# Reading the NapD interface, one change at a time

The target is the chaperone NapD from Marinobacterium.

Target sequence: MDERLHIASLIVYLRTRHLAGFRRWVTGFGNLEIAMESPEGKLVLVAELPSHGAINALLEQLQERPGVLNAVLVYHEELDASRCEEPLPQPATATDVVRIAGES

Starting binder sequence: MAYTATITIRDGRARITFEAGSFSEEVDVPAEELERRLRRILRRGPRPYDADEIRRVVKLDLAVRAALAIDPDGTYRVVIR

Computed backbone of the complex, before any changes:
């Protein structure tokens, strides 16, 4: 009941030759997906996790992956597990960002 | 159903297209208003969101913010499944 869902967005910098293997590894999770890729190997991932400790564990796993040059947590939101009645992202970190994935 | 945000930033302007199923909304605003406008689009959505859809909208919002941290200009296509 007092569980909170953690939603996190992360940036992963990956050597491009490892991209196919990385995608396959990500499919092994039910709670992690690649939301955006760039040809240069900069990726945005989003995850649903049960705790801040789980976020840290995910970061460690990412940083240990072959070809990963860096993995950082960028944004993090906690949702009340009893939500349902609040159908909107009025919360919070509903933030507004934007840019092309790719070469500038 | 996938939630997609396509955003182009050029010359101080941002064009935002949000798509969810058959719902689609596109606006063009000054770049400094992108955050507020995207949030407004997401809040309206195609209809009241259920719990699963709320999670996906939050994921989309956080993913777009992360994409901007990578490169502040250009075109982004962010997808949440």
């Amino acid at each position: 009941m007092d569980e909170r869902l953690h939603i996190a967005s992360l940036i992963v910098y990956l050597r491009t030759r490892h991209l196919a293997g990385f995608r396959r590894w990500v499919t092994g999770f039910g709670n992690l997906e690649i939301a955006m890729e760039s040809p240069e190997g900069k990726l945005v991932l989003v995850a649903e996790l049960p705790s801040h400790g789980a976020i840290n564990a995910l970061l460690e796993q990412l940083q240990e992956r072959p070809g990963v040059l860096n993995a950082v947590l960028v944004y993090h939101e906690e949702l009340d597990a009893s939500r349902c009645e609040e159908p909107l992202p009025q919360p919070a970190t509903a933030t507004d960002v934007v840019r092309i994935a790719g070469e500038s | 159903m996938a939630y997609t945000a396509t955003i182009t930033i050029r010359d101080g302007r941002a064009r935002i297209t949000f798509e969810a199923g058959s719902f689609s909304e596109e606006v063009d605003v000054p770049a400094e208003e992108l955050e507020r406008r995207l949030r407004r689009i997401l809040r309206r959505g195609p209809r009241p969101y259920d719990a699963d859809e709320i999670r996906r909208v939050v994921k989309l919002d956080l993913a777009v913010r992360a994409a901007l941290a990578i490169d502040p200009d250009g075109t982004y296509r962010v997808v949440i499944r």

Every structure and every binding outcome described here is computed, not measured.

1. How does Y to F at position 76, in the binder's strand 4, affect the starting design? Prediction: the change is expected to enhance affinity. Y76 packs against the target's M36, and F76 keeps that contact while the pose shifts. The likely reason is polarity: F keeps the aromatic ring but drops the hydroxyl, which suits a greasy methionine neighbor. F76 is carried forward in the best design so far.

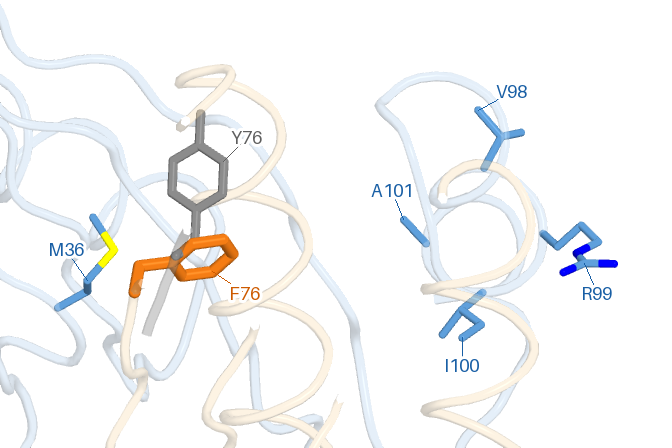
Y to F at position 76, with the old side chain in gray, the new one in orange and the target's M36, V98, R99, I100 and A101 in blue. Only one of the repeated predictions is pictured each time, with dashes for its possible hydrogen bonds; the text goes by what most predictions agree on, which may be fewer bonds.

2. What if two methionines go in together, A to M at position 66 in helix 2 and F to M at position 76 in strand 4? Prediction: the pair is expected to reduce affinity greatly. A66 rests on the target's V44 and V74; M66 keeps both and also reaches S9, L10, I11 and Y75. Meanwhile M76 hardly meets the target's M36, and the binder's I80 loses its contact with the target's E33. Perhaps the extra bulk at 66 is poorly accommodated, but the pair doesn't show which change does the harm. Neither is kept.

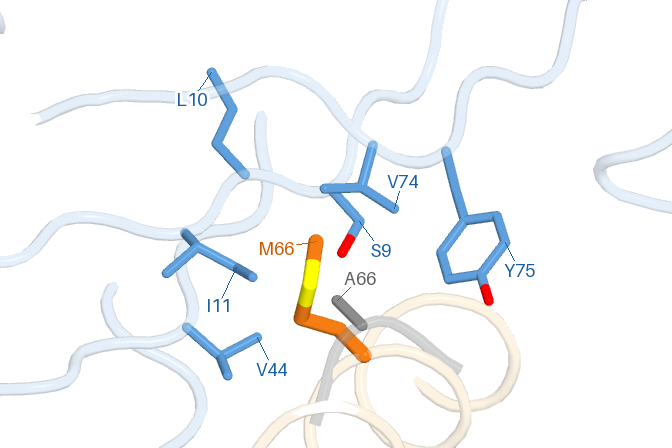
A to M at position 66, beside the target's S9, L10, I11, V44, V74 and Y75.

3. Does a larger, aromatic side chain suit position 62 in helix 2, with L to F? Prediction: the change is expected to reduce affinity. L62 packs on the target's I7 and Y75, and its backbone hydrogen-bonds to the target's S9. F62 keeps all of this and adds the target's H76 and E77. The contacts therefore don't explain the loss; one inference is that the bulkier ring fits less comfortably. L62 stays.

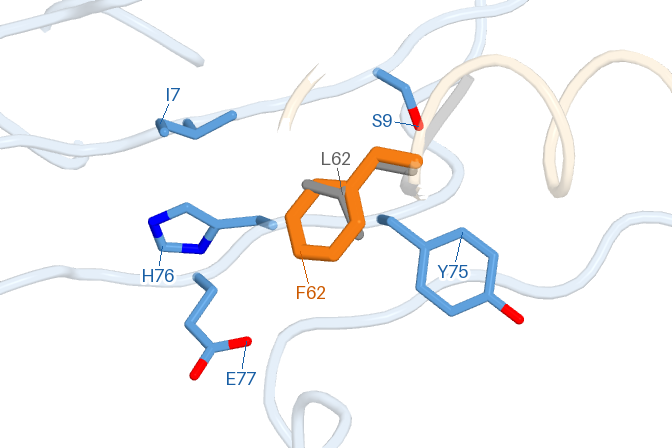
L to F at position 62, beside the target's I7, S9, Y75, H76 and E77.

4. Can a straighter hydrophobic chain replace a branched one at position 80 in strand 4, with I to M? Prediction: affinity is expected to fall. I80 packs on the target's E33 and V46, and M80 holds both while adding A35. Both side chains are nonpolar, and nothing in the contacts accounts for the drop. The best design so far keeps I80.

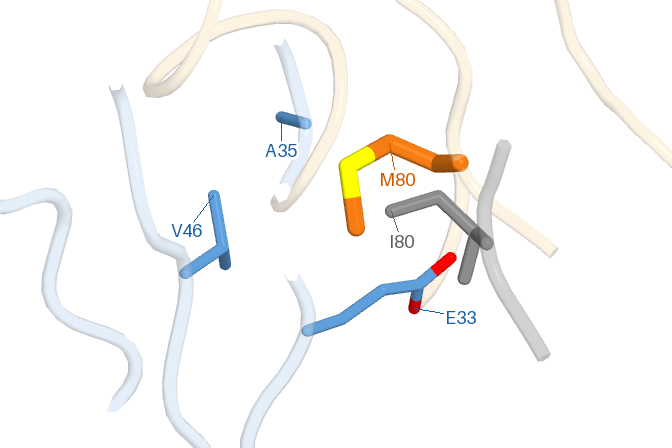
I to M at position 80, beside the target's E33, A35 and V46.

5. What does R to M at position 39, in helix 1, do? Prediction: affinity is expected to stay about the same. R39's side chain hydrogen-bonds to the backbone of the target's L88 and P89 and packs on L88 and P91. M39 has no lasting contact with the target, and the pose shifts. Losing so much at so little cost suggests that the arginine's contacts contribute little. The change isn't carried forward.

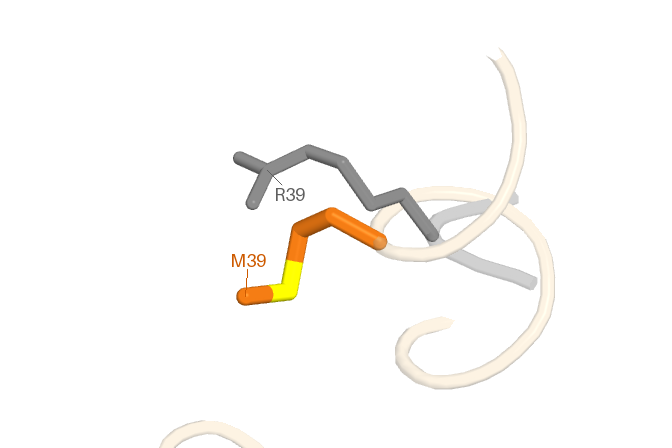
R to M at position 39, with the old binder laid onto the new pose and no target residue close enough to be drawn.

6. How does helix 2 take two large aromatics at once, K to Y at position 59 and A to W at position 67? Prediction: the pair is expected to reduce affinity greatly. K59 packs on the target's I7, V46 and E48 and forms salt bridges with E33 and E48, while A67 touches the target's M36. The variant has no reliably predicted pose, so its new contacts can't be read. Tyrosine does lack the positive charge that pairs with those two acids, a plausible part of the loss, though the changes aren't separated. Both are dropped.

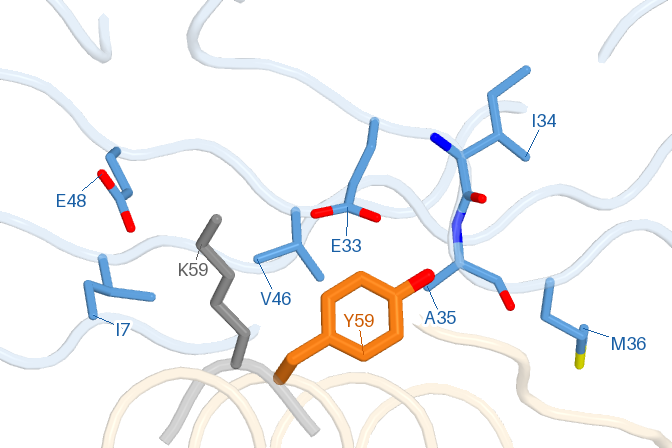
K to Y at position 59, with the variant laid onto the earlier design's pose, beside the target's I7, E33, I34, A35, M36, V46 and E48.

7. What if two charged residues become valine, R to V at position 39 in helix 1 and D to V at position 61 in helix 2? Prediction: no clear change in affinity is expected. R39 gives up its contacts with the target's L88, P89 and P91, and V39 packs on A94 instead. D61 only grazes the target's L88, whereas V61 packs on V98. The pose shifts, and the binder's A66 and I80 lose their contacts with the target's V74 and E33. Gains and losses may roughly cancel. The best design so far stands.

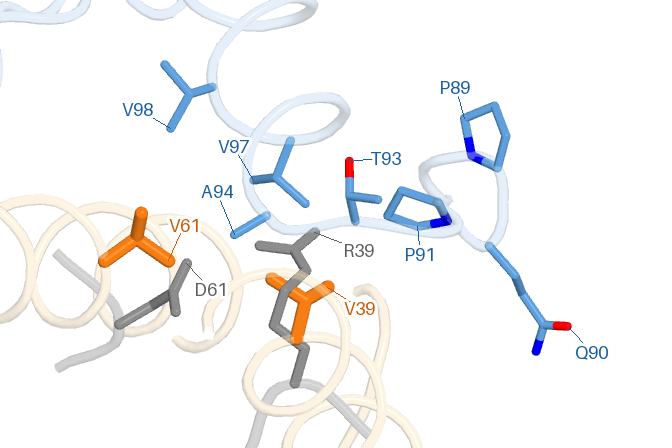
R to V at position 39 and D to V at position 61, beside the target's P89, Q90, P91, T93, A94, V97 and V98.

8. How does the design respond to A to V at position 51 in helix 2 combined with I to Q at position 80 in strand 4? Prediction: a large loss of affinity is expected. A51 has only slight contact with the target's C84, while I80 packs on E33 and V46. The model gives no trustworthy pose for the variant. Putting a polar glutamine where a nonpolar side chain meets V46 may contribute, but the pair can't prove it. Neither change is kept.

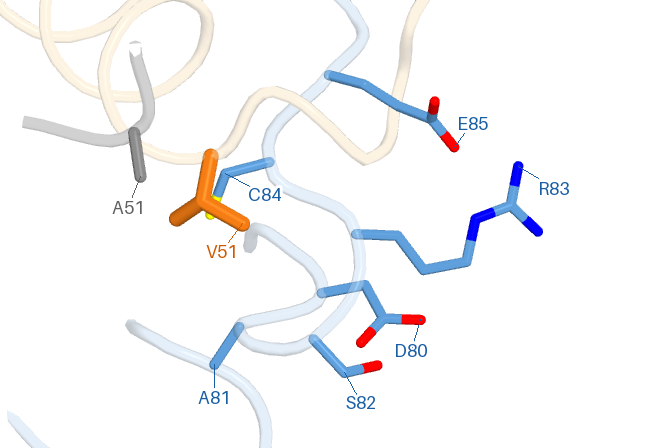
A to V at position 51, with the variant laid onto the earlier design's pose, beside the target's D80, A81, S82, R83, C84 and E85.

9. What follows from A to I at position 51 in helix 2 with R to S at position 81, in the loop at the binder's end? Prediction: affinity is expected to hold about level. I51 packs on the target's C84, which A51 scarcely meets. At 81 the hydrogen bond to the target's E33 survives, as it comes from the binder's backbone rather than the side chain. The pose shifts, and the pair isn't adopted.

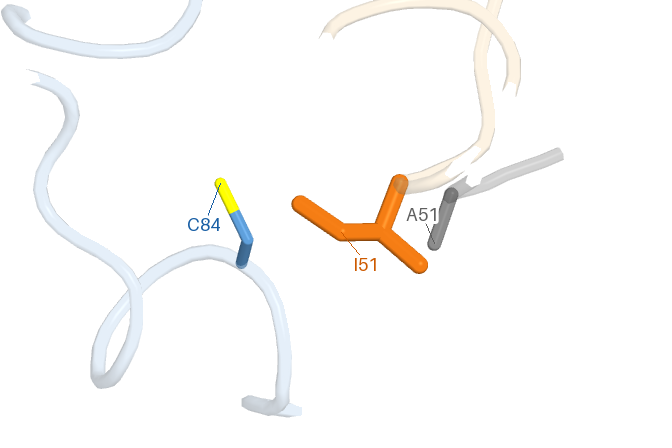
A to I at position 51, with the old binder laid onto the new pose, beside the target's C84.

10. Does reversing a charge matter at position 77 in strand 4, with R to E? Prediction: affinity is expected to be much the same. Both R77 and E77 lie at the fringe of the target's A35 and M36, and the binder's A67 loses its contact with M36. With so little contact at 77, the side chain's charge probably has little to act on. R77 remains.

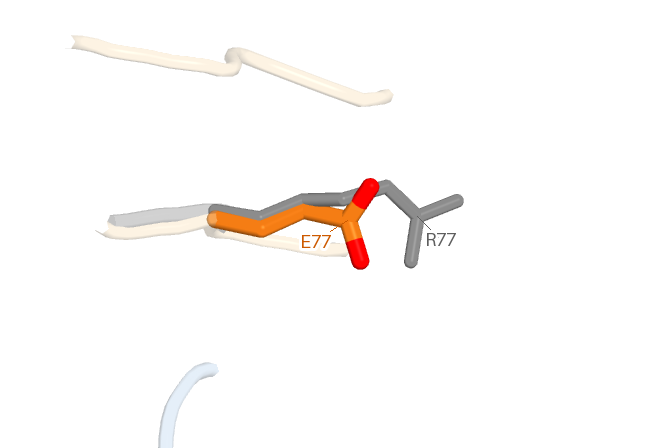
R to E at position 77, with no target residue close enough to be drawn.

11. What happens with R to W at position 47, in a loop, and I to H at position 80, in strand 4? Prediction: the two changes are expected to reduce affinity greatly. R47 is only marginally in touch with the target's P87, whereas I80 packs on E33 and V46. No dependable pose emerges for the variant. A more polar side chain at 80 is a plausible problem, but the tryptophan may share the blame. Both are set aside.

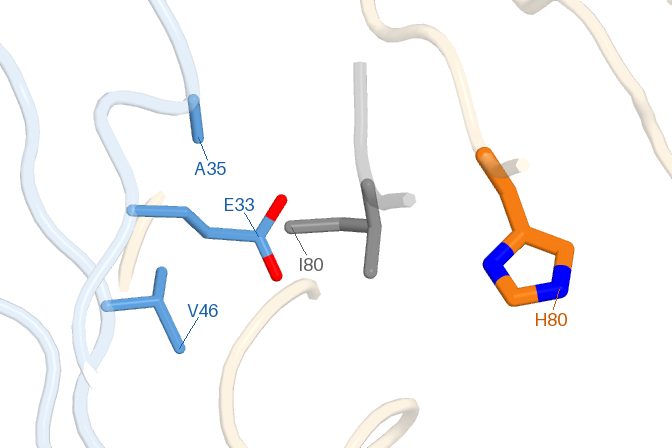
I to H at position 80, with the variant laid onto the earlier design's pose, beside the target's E33, A35 and V46.

12. How do two tyrosines fare, I to Y at position 54 in helix 2 and D to Y at position 71 in the loop after it? Prediction: the pair is expected to enhance affinity. I54 makes only faint contact with the target's C84 and E86; Y54 packs on L79. D71 has no stable partner, while Y71 packs on the target's M36 and S38 and hydrogen-bonds to S38. The pose shifts, and the binder's R43 gains a salt bridge with the target's E77. Tyrosine can offer both a ring and a polar group, which fits the new contacts at 71, but the gain can't be assigned to either change. Both join F76 in the best design so far.

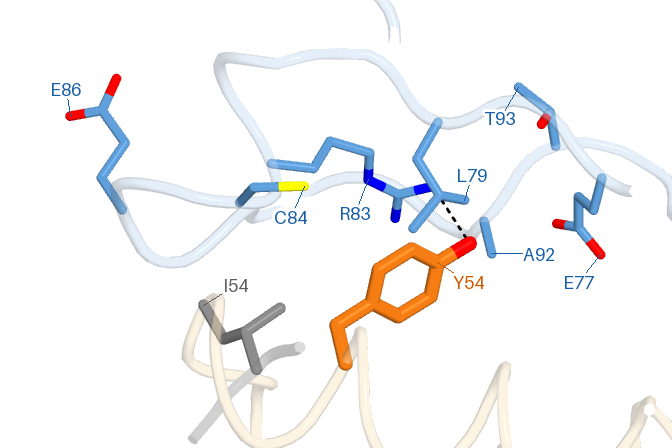
I to Y at position 54, beside the target's E77, L79, R83, C84, E86, A92 and T93.

13. What does A to F at position 66, in helix 2, do on its own? Prediction: affinity is expected to drop sharply. F66 keeps A66's contacts with the target's V44 and V74 and adds I11. Elsewhere the pose shifts: the binder's R43 loses its salt bridge with the target's E77, K59 its contact with I7, and I80 its contact with E33. New contacts by the binder's Y49, R55 and L62 don't make up for this. The simplest inference is that the ring is too large here. A66 stays.

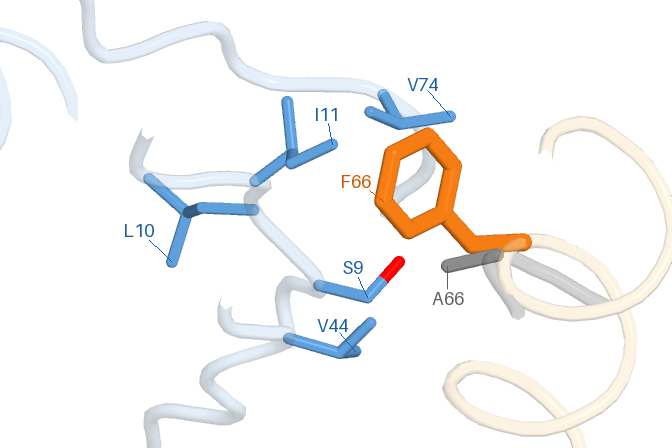
A to F at position 66, with the old binder laid onto the new pose, beside the target's S9, L10, I11, V44 and V74.

14. What if R becomes N at position 39 in helix 1 while A becomes G at position 63 in helix 2? Prediction: the pair is expected to weaken binding greatly. In the best design so far, R39 has no settled contact with the target, and A63 lies only lightly against S9, A35, V44 and V46. The variant's pose is too uncertain to interpret. Glycine generally makes helices less stable, which may matter at 63, though the changes remain unseparated. Neither is kept.

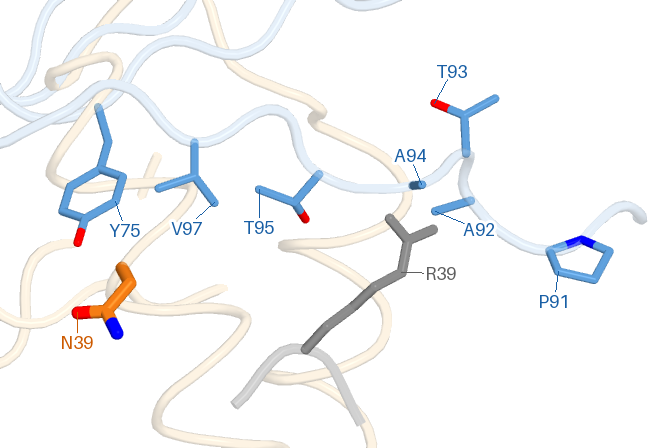
R to N at position 39, with the variant laid onto the earlier design's pose, beside the target's Y75, P91, A92, T93, A94, T95 and V97.

15. Can an aromatic and a charge trade places in helix 2, with R to Y at position 65 and A to R at position 67? Prediction: the pair is expected to reduce affinity. Y65 still packs on the target's Y75, and R67 still packs on M36. But the pose shifts, and the binder's Y71 and F76 both lose M36, while K59 loses I7. The larger R67 may crowd its neighbors around M36, though R65Y can't be ruled out. The original pair is retained.

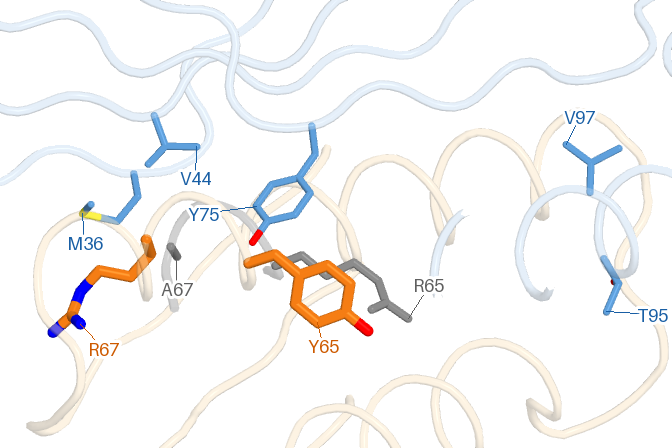
R to Y at position 65 and A to R at position 67, beside the target's M36, V44, Y75, T95 and V97.

16. How does the design take R to T at position 55 and A to F at position 63, both in helix 2? Prediction: a large reduction in affinity is expected. R55 packs on the target's L5, E48 and C84 and forms a salt bridge with E48; A63 has only light contact with the target. The variant's pose can't be relied on. Threonine has no charge to pair with E48, a likely contribution, but F63's bulk may matter too. Both changes are rejected.

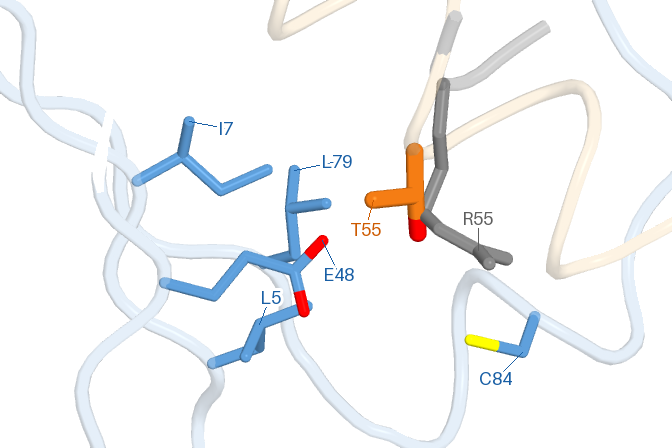
R to T at position 55, beside the target's L5, I7, E48, L79 and C84.

The overall best is therefore the design from variant 12, which carries F76, Y54 and Y71 and is expected to bind better than the start.

Final binder sequence: MAYTATITIRDGRARITFEAGSFSEEVDVPAEELERRLRRILRRGPRPYDADEYRRVVKLDLAVRAALAIYPDGTFRVVIR

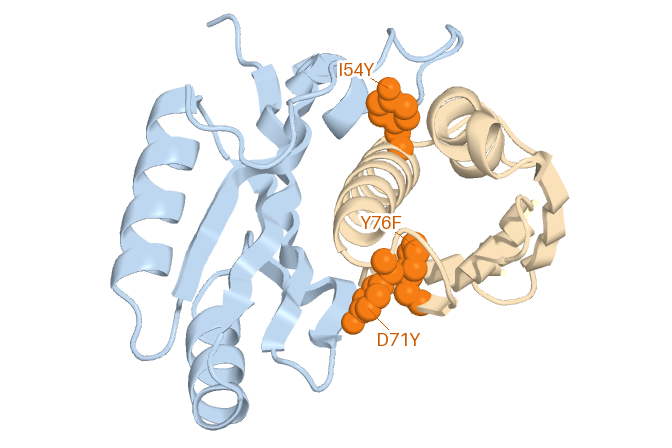
The whole final complex, with the target in pale blue, the binder in pale orange and the side chains that differ from the start as orange spheres.

What does this target want from a binder? The predictions favor a nonpolar helix 2 face edged with positive charge. V58, L62, A66 and I70 meet the target's hydrophobic residues, while K59 and R55 pair with its acids E33 and E48. Leucine is favored over phenylalanine at 62, and alanine at 66, where phenylalanine alone is costly. Keeping alanine at 63 and 67 is prudent, although every test there came as part of a pair.

On strand 4, position 76 favors phenylalanine beside the target's M36, and position 80 favors isoleucine: methionine is worse by itself, and polar replacements appear only in failing pairs. Tyrosines at 54 and 71 are favored together, their separate shares unknown. Positions 39 and 77 look more tolerant. Above all, avoid judging a change by contact count: several larger side chains touch more of the target and are still predicted to bind less well.